# Side-chain swaps in a minibinder against a bacterial glycosyltransferase

The target was a bacterial glycosyltransferase family 2 protein.

Target sequence: MTQIKDIPLVSVIIPMYNAEKFIQETLHSVLAQTYPAFEVIVVDDRSSDDSVLLVQAMIETDSRIRFLQNKVNAGVAVARNAGVAAARGRFISFLDADDLWLPNKLAKQVDFMLQQGHAFTFSSYQFADENGRPIKSPVHVPSKISYQEALRNHTIWTSTVMLDLEQLTKSQIEMPNVRKGQDTATWWKILKVTGHAYSIDEVLSLYRRTPASLSANKFAAIKRTWNLFRNVEGLTFGQTVLPFLGYAFHAIKRRV

Starting binder sequence: MKKKIEFTKNKLVLTDKDGNVVGVFTAQIYKKGGKYYVDGYYFYRINDDEPAYRYVKSYVKASKDKKKAERKYKKLFRKFKKEFKKLKK

In silico complex, binder last:
């Protein structure tokens, strides 16, 4: 049995809302993967631009792309959860509609998880401009991270994550429906089950930045992160102080 | 253990002698607003000293004539096959 090299199916979950500028490039980065056994589940959150038209055109040329649409605009957590519910793969990966994967991402991450038996993995990544060109130095991640460490260091980037559904249930990876931080809260939830997440210290994903994201309301982000600790994760005030300071330190370090 | 260029549906892959992917090109044709678009995308390894890949660009060509768009599509694959032959010296 162990002599047979399985090629397990990976379900790639792409939540989409008004992504006409990037969705074709994002989907092509998945279709360019050297790993052959995947499906792509695009979950549209009621886009009003050409996003749906562009995805439907791509489905006509590659049957591995599946399309779902929410009944109403319900947010990214609902879209991701709908994709997970429809997933047929052993492995779940997430990819935001404006991010990019490098060609060996799936192959390397599947191999890592199969050889080591890891249920929850992530990787290093690099920022990219609107044209998908790398900017800044790569963001290197720790080789492993526990729940307590992940409270202080929000370094698990959604587009780098892969989860093993032979070791985790869909219920255990379900994202809470909150407007911001739903992915971080989910990683904390999974870490309480797995103990650790393990990384590949290679750039396998590109995080596309827009000029608008650099001017985002920092006070709102700080307030949302505090609320994430207190109200979503349910930590007491005293339990929140040190992780919050750690979050701030690591967030500043990644920006420079 | 020479460099290999493989063509599969809508994809060219360049691997080095050790089996590492050093370049990928993909493309598609689709219709939007009465025009046929030919989009091409490629990823390539920056250099031998840096293990990361870089996404470099997308190519967009539009035409109202379907046959002209199909010829552009085929030309793109021939162009990148030729470029991949040059990349690994």
């Amino acid at each position: 049995m162990t002599q047979i090299k399985d090629i397990p199916l990976v379900s790639v979950i792409i939540p989409m809302y008004n992504a006409e500028k990037f969705i074709q490039e994002t989907l092509h980065s998945v279709l360019a993967q050297t790993y052959p056994a995947f499906e792509v589940i695009v979950v549209d959150d009621r886009s009003s631009d050409d996003s749906v038209l562009l995805v439907q055109a791509m489905i006509e040329t590659d049957s591995r792309i599946r399309f779902l649409q929410n009944k109403v605009n319900a947010g990214v957590a609902v879209a991701r959860n709908a994709g997970v519910a429809a997933a047929r793969g052993r492995f779940i990966s997430f990819l935001d509609a404006d991010d990019l994967w490098l060609p060996n991402k799936l192959a390397k991450q599947v191999d890592f998880m199969l050889q080591q038996g890891h249920a929850f993995t992530f990787s290093s990544y690099q920022f990219a401009d609107e044209n998908g060109r790398p900017i800044k130095s790569p963001v290197h991640v720790p080789s492993k991270i526990s729940y307590q460490e992940a409270l202080r260091n929000h370094t698990i980037w959604t587009s780098t994550v892969m989860l093993d559904l032979e070791q985790l249930t869909k219920s255990q990876i379900e994202m809470p429906n909150v407007r911001k931080g739903q992915d971080t809260a989910t990683w904390w939830k999974i870490l309480k089950v797995t103990g650790h997440a393990y990384s590949i210290d290679e750039v396998l994903s590109l995080y596309r930045r827009t000029p608008a994201s650099l001017s985002a309301n920092k006070f709102a982000a700080i307030k949302r992160t505090w609320n994430l600790f207190r109200n979503v994760e349910g930590l007491t005030f005293g339990q929140t102080v040190l992780p919050f300071l750690g979050y701030a330190f690591h967030a500043i370090k990644r920006r420079v | 253990m020479k460099k290999k260029i493989e063509f599969t549906k809508n994809k060219l892959v360049l691997t080095d002698k050790d089996g590492n992917v050093v370049g990928v090109f993909t493309a598609q044709i689709y219709k939007k607003g009465g025009k046929y678009y030919v989009d091409g995308y490629y990823f390539y390894r920056i250099n031998d000293d840096e293990p990361a890949y870089r996404y470099v660009k997308s190519y967009v060509k539009a035409s109202k004539d379907k046959k002209k768009a199909e010829r552009k599509y085929k030309k793109l694959f021939r162009k990148f096959k030729k470029e991949f032959k040059k990349l690994k010296k």

Every structure here, and every gain or loss in binding, was estimated by computation rather than measured.

## Round 1: Q28M/Y41L/Y53F

On successive binder strands, Q28 touched target H28 and M58, Y41 touched target Q24, E25 and H28, and Y53 touched target L102 and P103. For the Q28M/Y41L/Y53F variant, the interface was predicted to bind better, making it the current lead.

M28 added target T61, L41 lay against target H28 and S29, and F53 only grazed target L102. Less polar side chains may have suited the target's helices, but no swap could be credited individually.

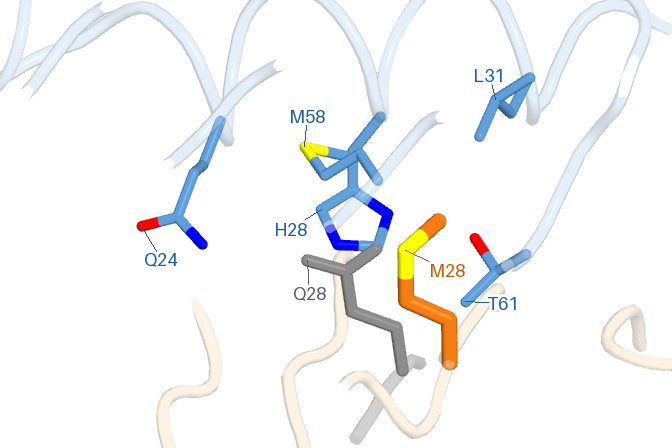
Q28M near target H28, M58 and T61, with the old side chain gray, the new one orange and target residues blue. These views use one predicted model apiece and draw its polar contacts as dashes; the text follows the consensus of the predictions, so the two can differ.

## Round 2: V24F/F43Y/R45Q

In the binder's sheet, V24 touched target A32 and P103, F43 touched target L102 and P103, and R45 grazed target N104. Once V24F/F43Y/R45Q was introduced, the predicted interaction weakened sharply.

No reliable complex emerged. Extra bulk may have crowded the surface around target P103.

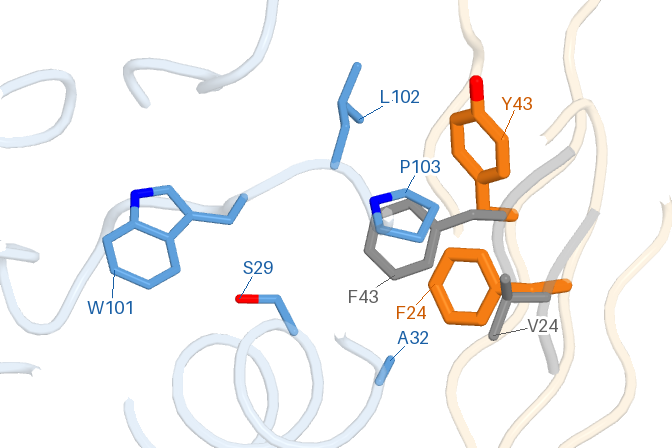
F43Y and V24F near target A32, L102 and P103.

## Round 3: K11N/L41H/F53W

Binder K11, on strand 2, touched target A32 and hydrogen-bonded to the backbone of target Q33. L41 met target H28 and S29, while F53 grazed target L102. Following K11N/L41H/F53W, the binder was expected to bind far less tightly.

Its placement was uncertain. The shorter asparagine perhaps missed the backbone bond, though either other swap could have been responsible.

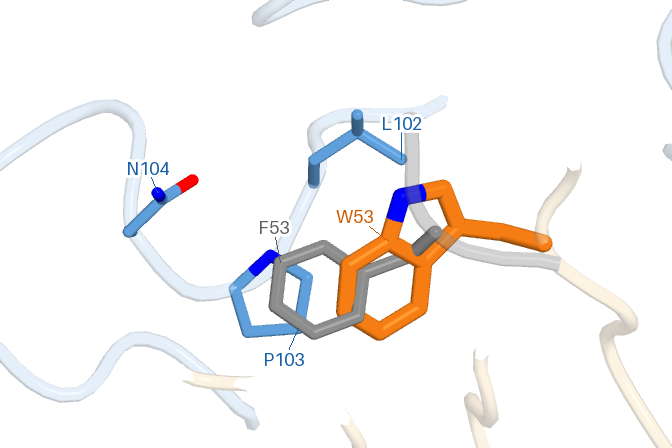
F53W near target L102, P103 and N104.

## Round 4: Y30E/L41M

Binder Y30, on strand 3, hydrogen-bonded to target Q24 and touched target A57, while L41 met target H28 and S29. The Y30E/L41M variant was predicted to show much weaker binding than the current lead.

It found no dependable binding position. Glutamate probably could not replace tyrosine's ring and reach, although its effect was not isolated.

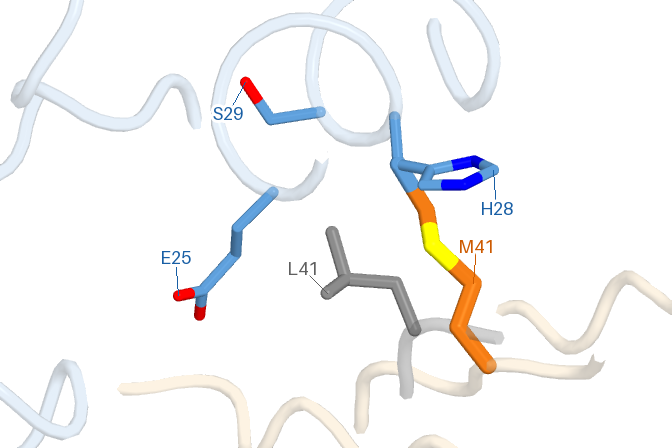
L41M near target E25, H28 and S29.

## Round 5: T15W

Binder T15, on strand 2, had no consistent contact with the target. Against the current lead, T15W was predicted to make a better binder, and it was carried forward.

W15 rested on target T34, and binder F43 gained contact with target A32. The large indole likely spanned a gap that threonine could not.

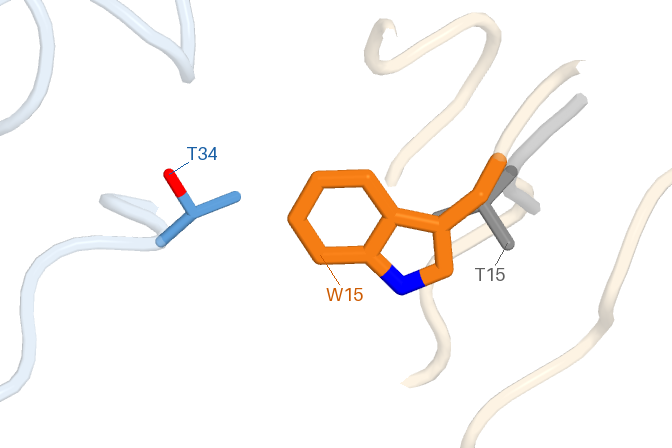
T15W beside target T34.

## Round 6: K11N/V21Y

Binder K11 contacted target A32 and the Q33 backbone, and V21, in a binder loop, touched target T34. For K11N/V21Y, the modelled interface bound far worse.

No trustworthy arrangement was found. This second setback involving K11N suggested that the lysine mattered, though tyrosine might also have crowded the loop.

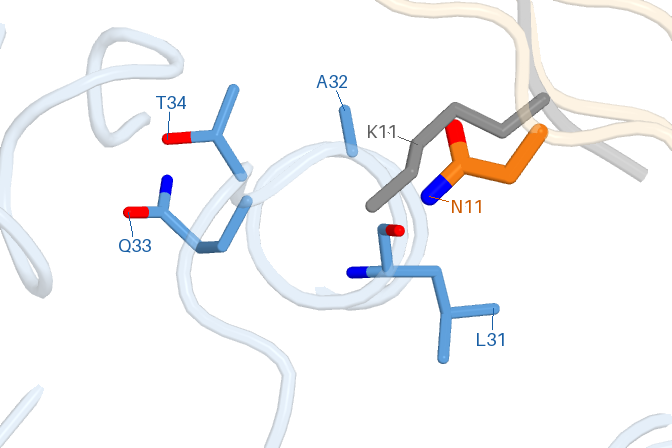
K11N overlaid on the earlier design's pose, near target A32, Q33 and T34.

## Round 7: A27L/Y30F/F53L

Binder A27 grazed target H28, Y30 engaged target Q24 and A57, and F53 now rested on target L102 and P103. Once A27L/Y30F/F53L was introduced, the computed interaction weakened greatly.

The binder could not be placed reliably. Phenylalanine lacks the hydroxyl for bonding to target Q24, one possible cause among the three swaps.

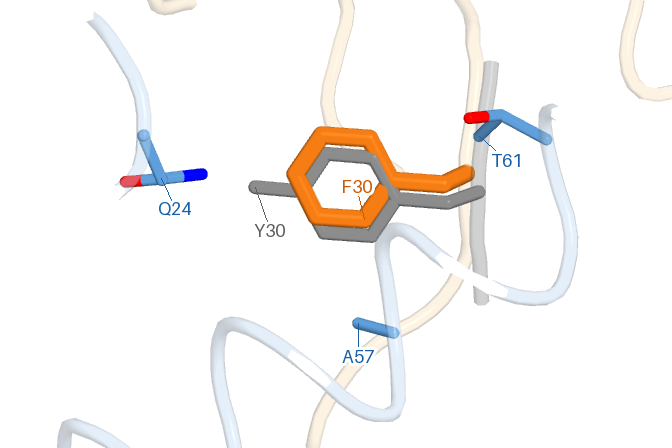
Y30F near target Q24, A57 and T61.

## Round 8: M28L/F43L

Binder M28 lay against target H28 and M58, and F43 spanned target S29, A32, L102 and P103. Following M28L/F43L, the binder was predicted to hold the target much less tightly.

The complex was poorly defined. Leucine kept both sites hydrophobic, so shape and reach probably mattered at one or both.

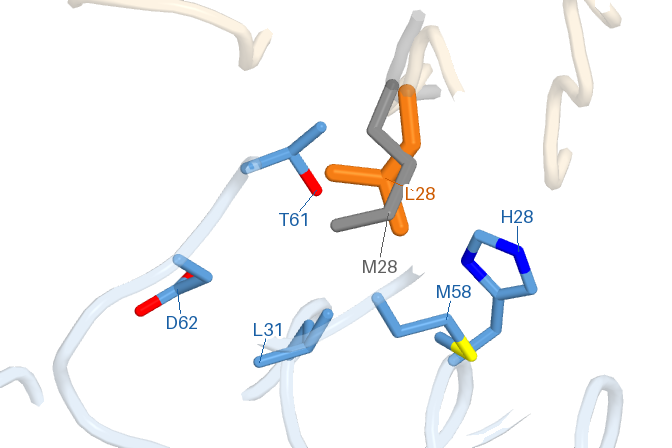
M28L near target H28, M58 and T61.

## Round 9: K32E

Binder K32, on strand 3, touched target L54. The K32E variant was expected to show far weaker binding than the current lead.

No convincing complex formed. The lysine had made a salt bridge with target D50 in the starting design, so glutamate may have been repelled there.

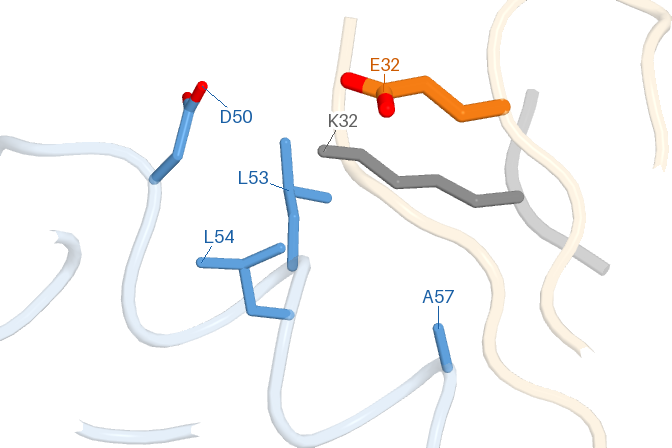
K32E overlaid on the earlier design's pose, near target D50, L53 and L54.

## Round 10: Y55H

Binder Y55, on strand 5, lay against target E25. Against the current lead, Y55H was predicted to leave a poorer binder.

H55 kept that contact, added target G132 and hydrogen-bonded to the backbone of target N131. However, binder L41 lost target S29 and binder F43 lost target L102. Those losses may have outweighed the new bond.

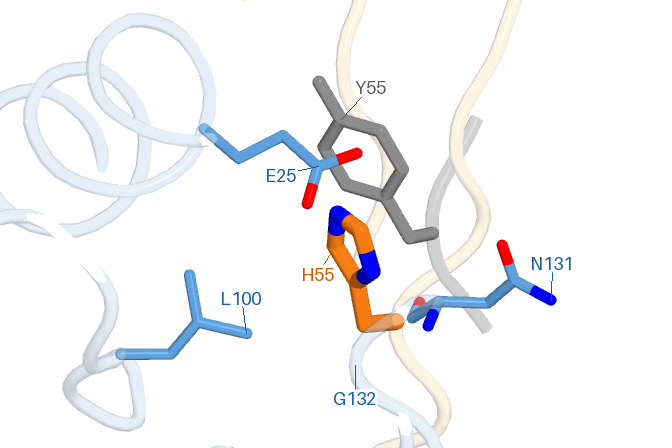
Y55H near target E25, N131 and G132.

## Round 11: Y55E

The same tyrosine, resting on target E25, next became glutamate. For Y55E, the interface was computed to bind far worse.

Its geometry was uncertain. Together with Y55H, this suggested a preference for tyrosine's larger ring, with a further penalty for negative charge beside target E25.

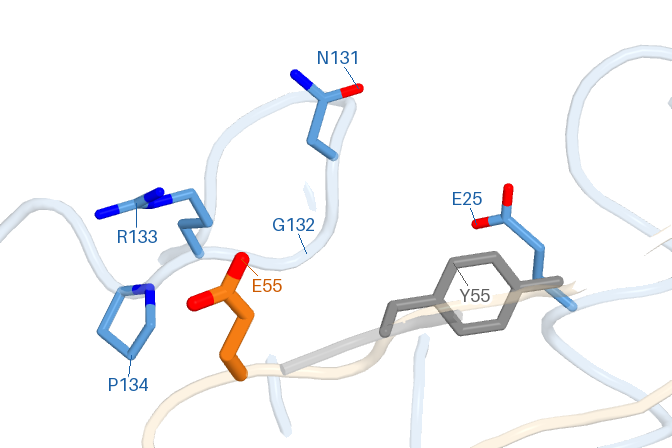
Y55E overlaid on the earlier design's pose, near target E25, G132 and R133.

## Round 12: W15Y/V24I/F53V

Binder W15 touched target T34, V24 touched target A32 and P103, and F53 touched target L102 and P103. Once W15Y/V24I/F53V was introduced, the predicted interaction weakened.

I24 kept the same partners, but Y15 made no lasting contact and V53 traded its partners for target L206. Shrinking the two aromatic residues plausibly cost buried surface.

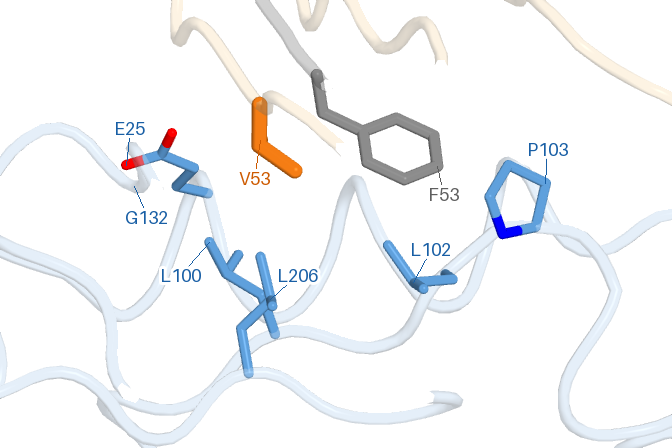
F53V near target L102, P103 and L206.

## Round 13: K11Y

Binder K11 still touched target A32 and bonded to the target's Q33 backbone. Following K11Y, the binder was predicted to bind far less tightly.

No dependable placement emerged. This swap isolated position 11, where a flexible lysine presumably reached the backbone in a way a rigid ring could not.

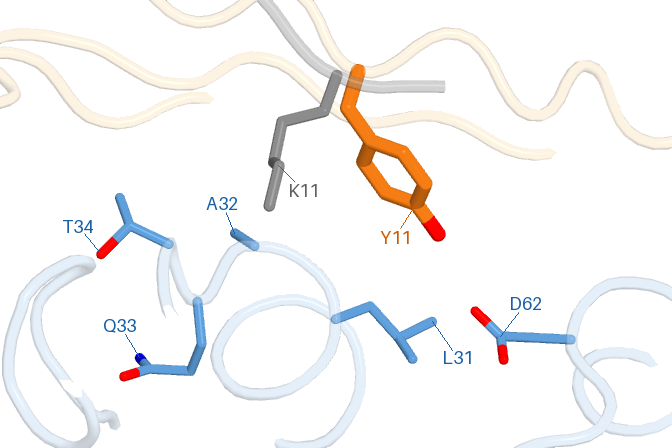
K11Y near target A32, Q33 and D62.

## Round 14: Y30F/L41E/F43L

Binder Y30 engaged target Q24 and A57, L41 met target H28 and S29, and F43 spanned target S29, A32, L102 and P103. The Y30F/L41E/F43L variant was expected to show much weaker binding than the current lead.

The complex was unresolved. A missing hydroxyl, a buried charge or a lost ring could each have contributed.

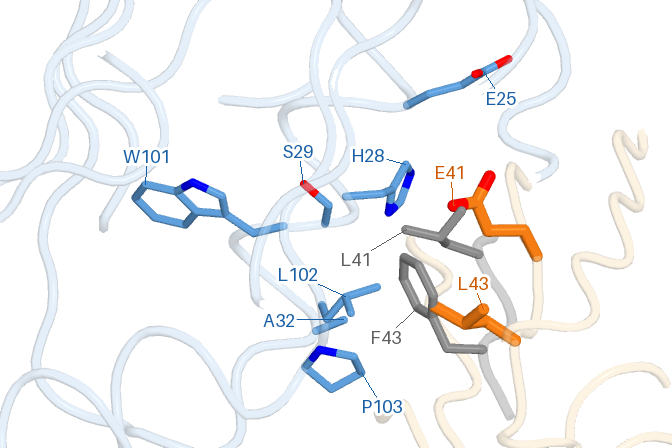
F43L and L41E overlaid on the earlier design's pose, near target H28, S29, L102 and P103.

## Round 15: G40F

Binder G40, on strand 4, only brushed target H28. Against the current lead, G40F was predicted to leave a far poorer binder.

There were no reliable contacts to explain this. Strand side chains alternate in direction and both neighbours faced the target, so the ring may have disrupted the binder's own core.

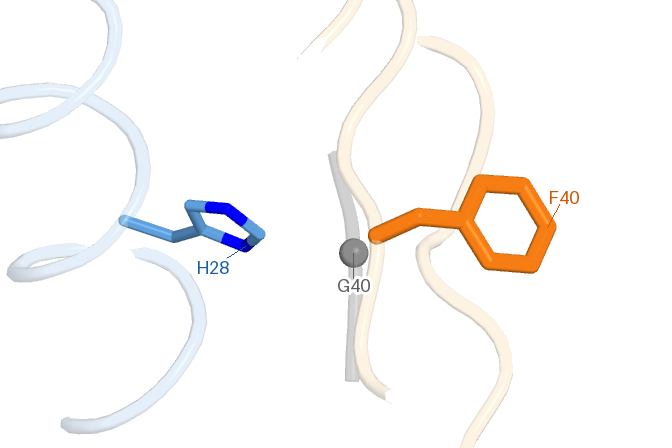
G40F near target H28.

## Round 16: V21P/K32R

Binder loop residue V21 touched target T34, and binder K32 touched target L54. For V21P/K32R, the interface was predicted to bind far better, and this variant became the current lead.

P21 contacted target T34, P103 and N104, while R32 stayed on target L54. Binder F53 exchanged target P103 for L100 and L206, and binder Y55 bonded to target Q24, although binder F43 lost target S29 and A32. Proline may have stiffened the loop in a useful shape while arginine preserved the positive charge, but neither was tested alone.

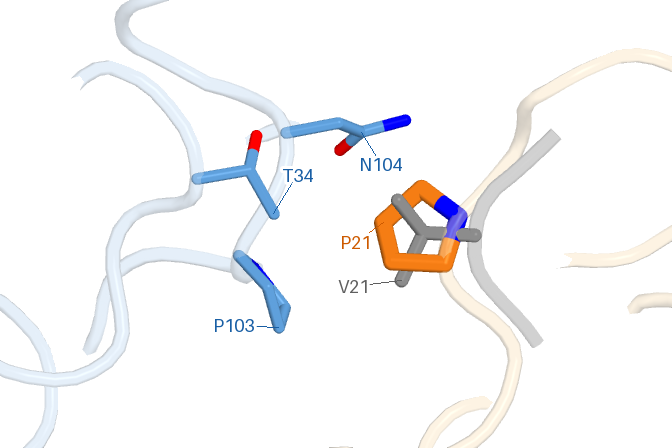
V21P near target T34, P103 and N104.

## Round 17: Y30W/K31R/R32M

Along binder strand 3, Y30 engaged target Q24 and A57, K31 grazed target A57, and R32 touched target L54. Once Y30W/K31R/R32M was introduced, the modelled interaction weakened sharply.

The binder shifted. W30 touched both former partners without the hydrogen bond, R31 still grazed target A57, and M32 met target L53 and L54. Binder P21 lost target P103 amid other rearrangements. Losing the bond or the charge at position 32 may have been the cause.

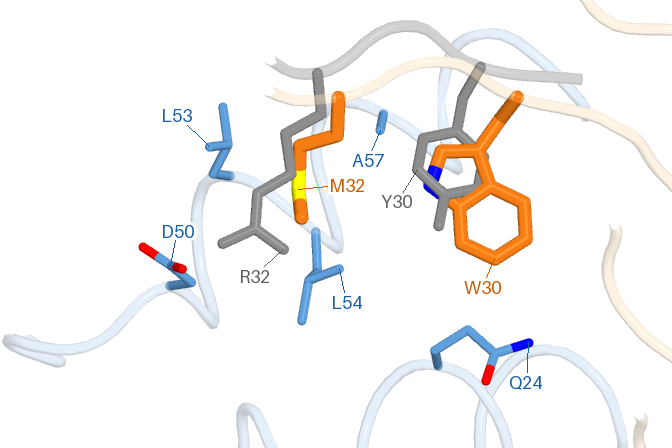
Y30W and R32M near target Q24, D50, L54 and A57.

## What this target wants from a binder

The best design came from round 16. It carried T15W/V21P/Q28M/K32R/Y41L/Y53F and was predicted to bind far better than the start, with a confidently modelled interface.

Final binder sequence: MKKKIEFTKNKLVLWDKDGNPVGVFTAMIYKRGGKYYVDGLYFYRINDDEPAFRYVKSYVKASKDKKKAERKYKKLFRKFKKEFKKLKK

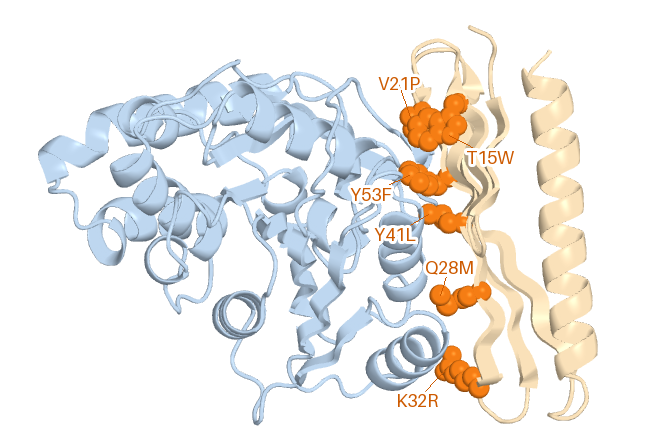
The final complex, with the target pale blue, the binder pale orange and side chains that differ from the start as orange spheres.

The predictions favored a largely hydrophobic sheet face. Binder M28 and L41 covered the helix around target H28, while binder V24, F43 and F53 met the target loop from L100 to P103. Tryptophan at binder position 15 and proline at 21 covered target T34, though only T15W showed its benefit in isolation.

Around that face, the predictions favored keeping polar partners: binder K11 for the target's Q33 backbone, binder Y30 and Y55 for target Q24 and E25, and a positive side chain at binder position 32, near target D50. Binder D39 bonded to target Q24 and H28 but was never varied.

Single swaps argued against glutamate at binder positions 32 and 55, histidine at 55, tyrosine at 11 and phenylalanine in place of G40. Every variant that replaced binder Y30 or F43 was also predicted to bind far worse, though always alongside other swaps.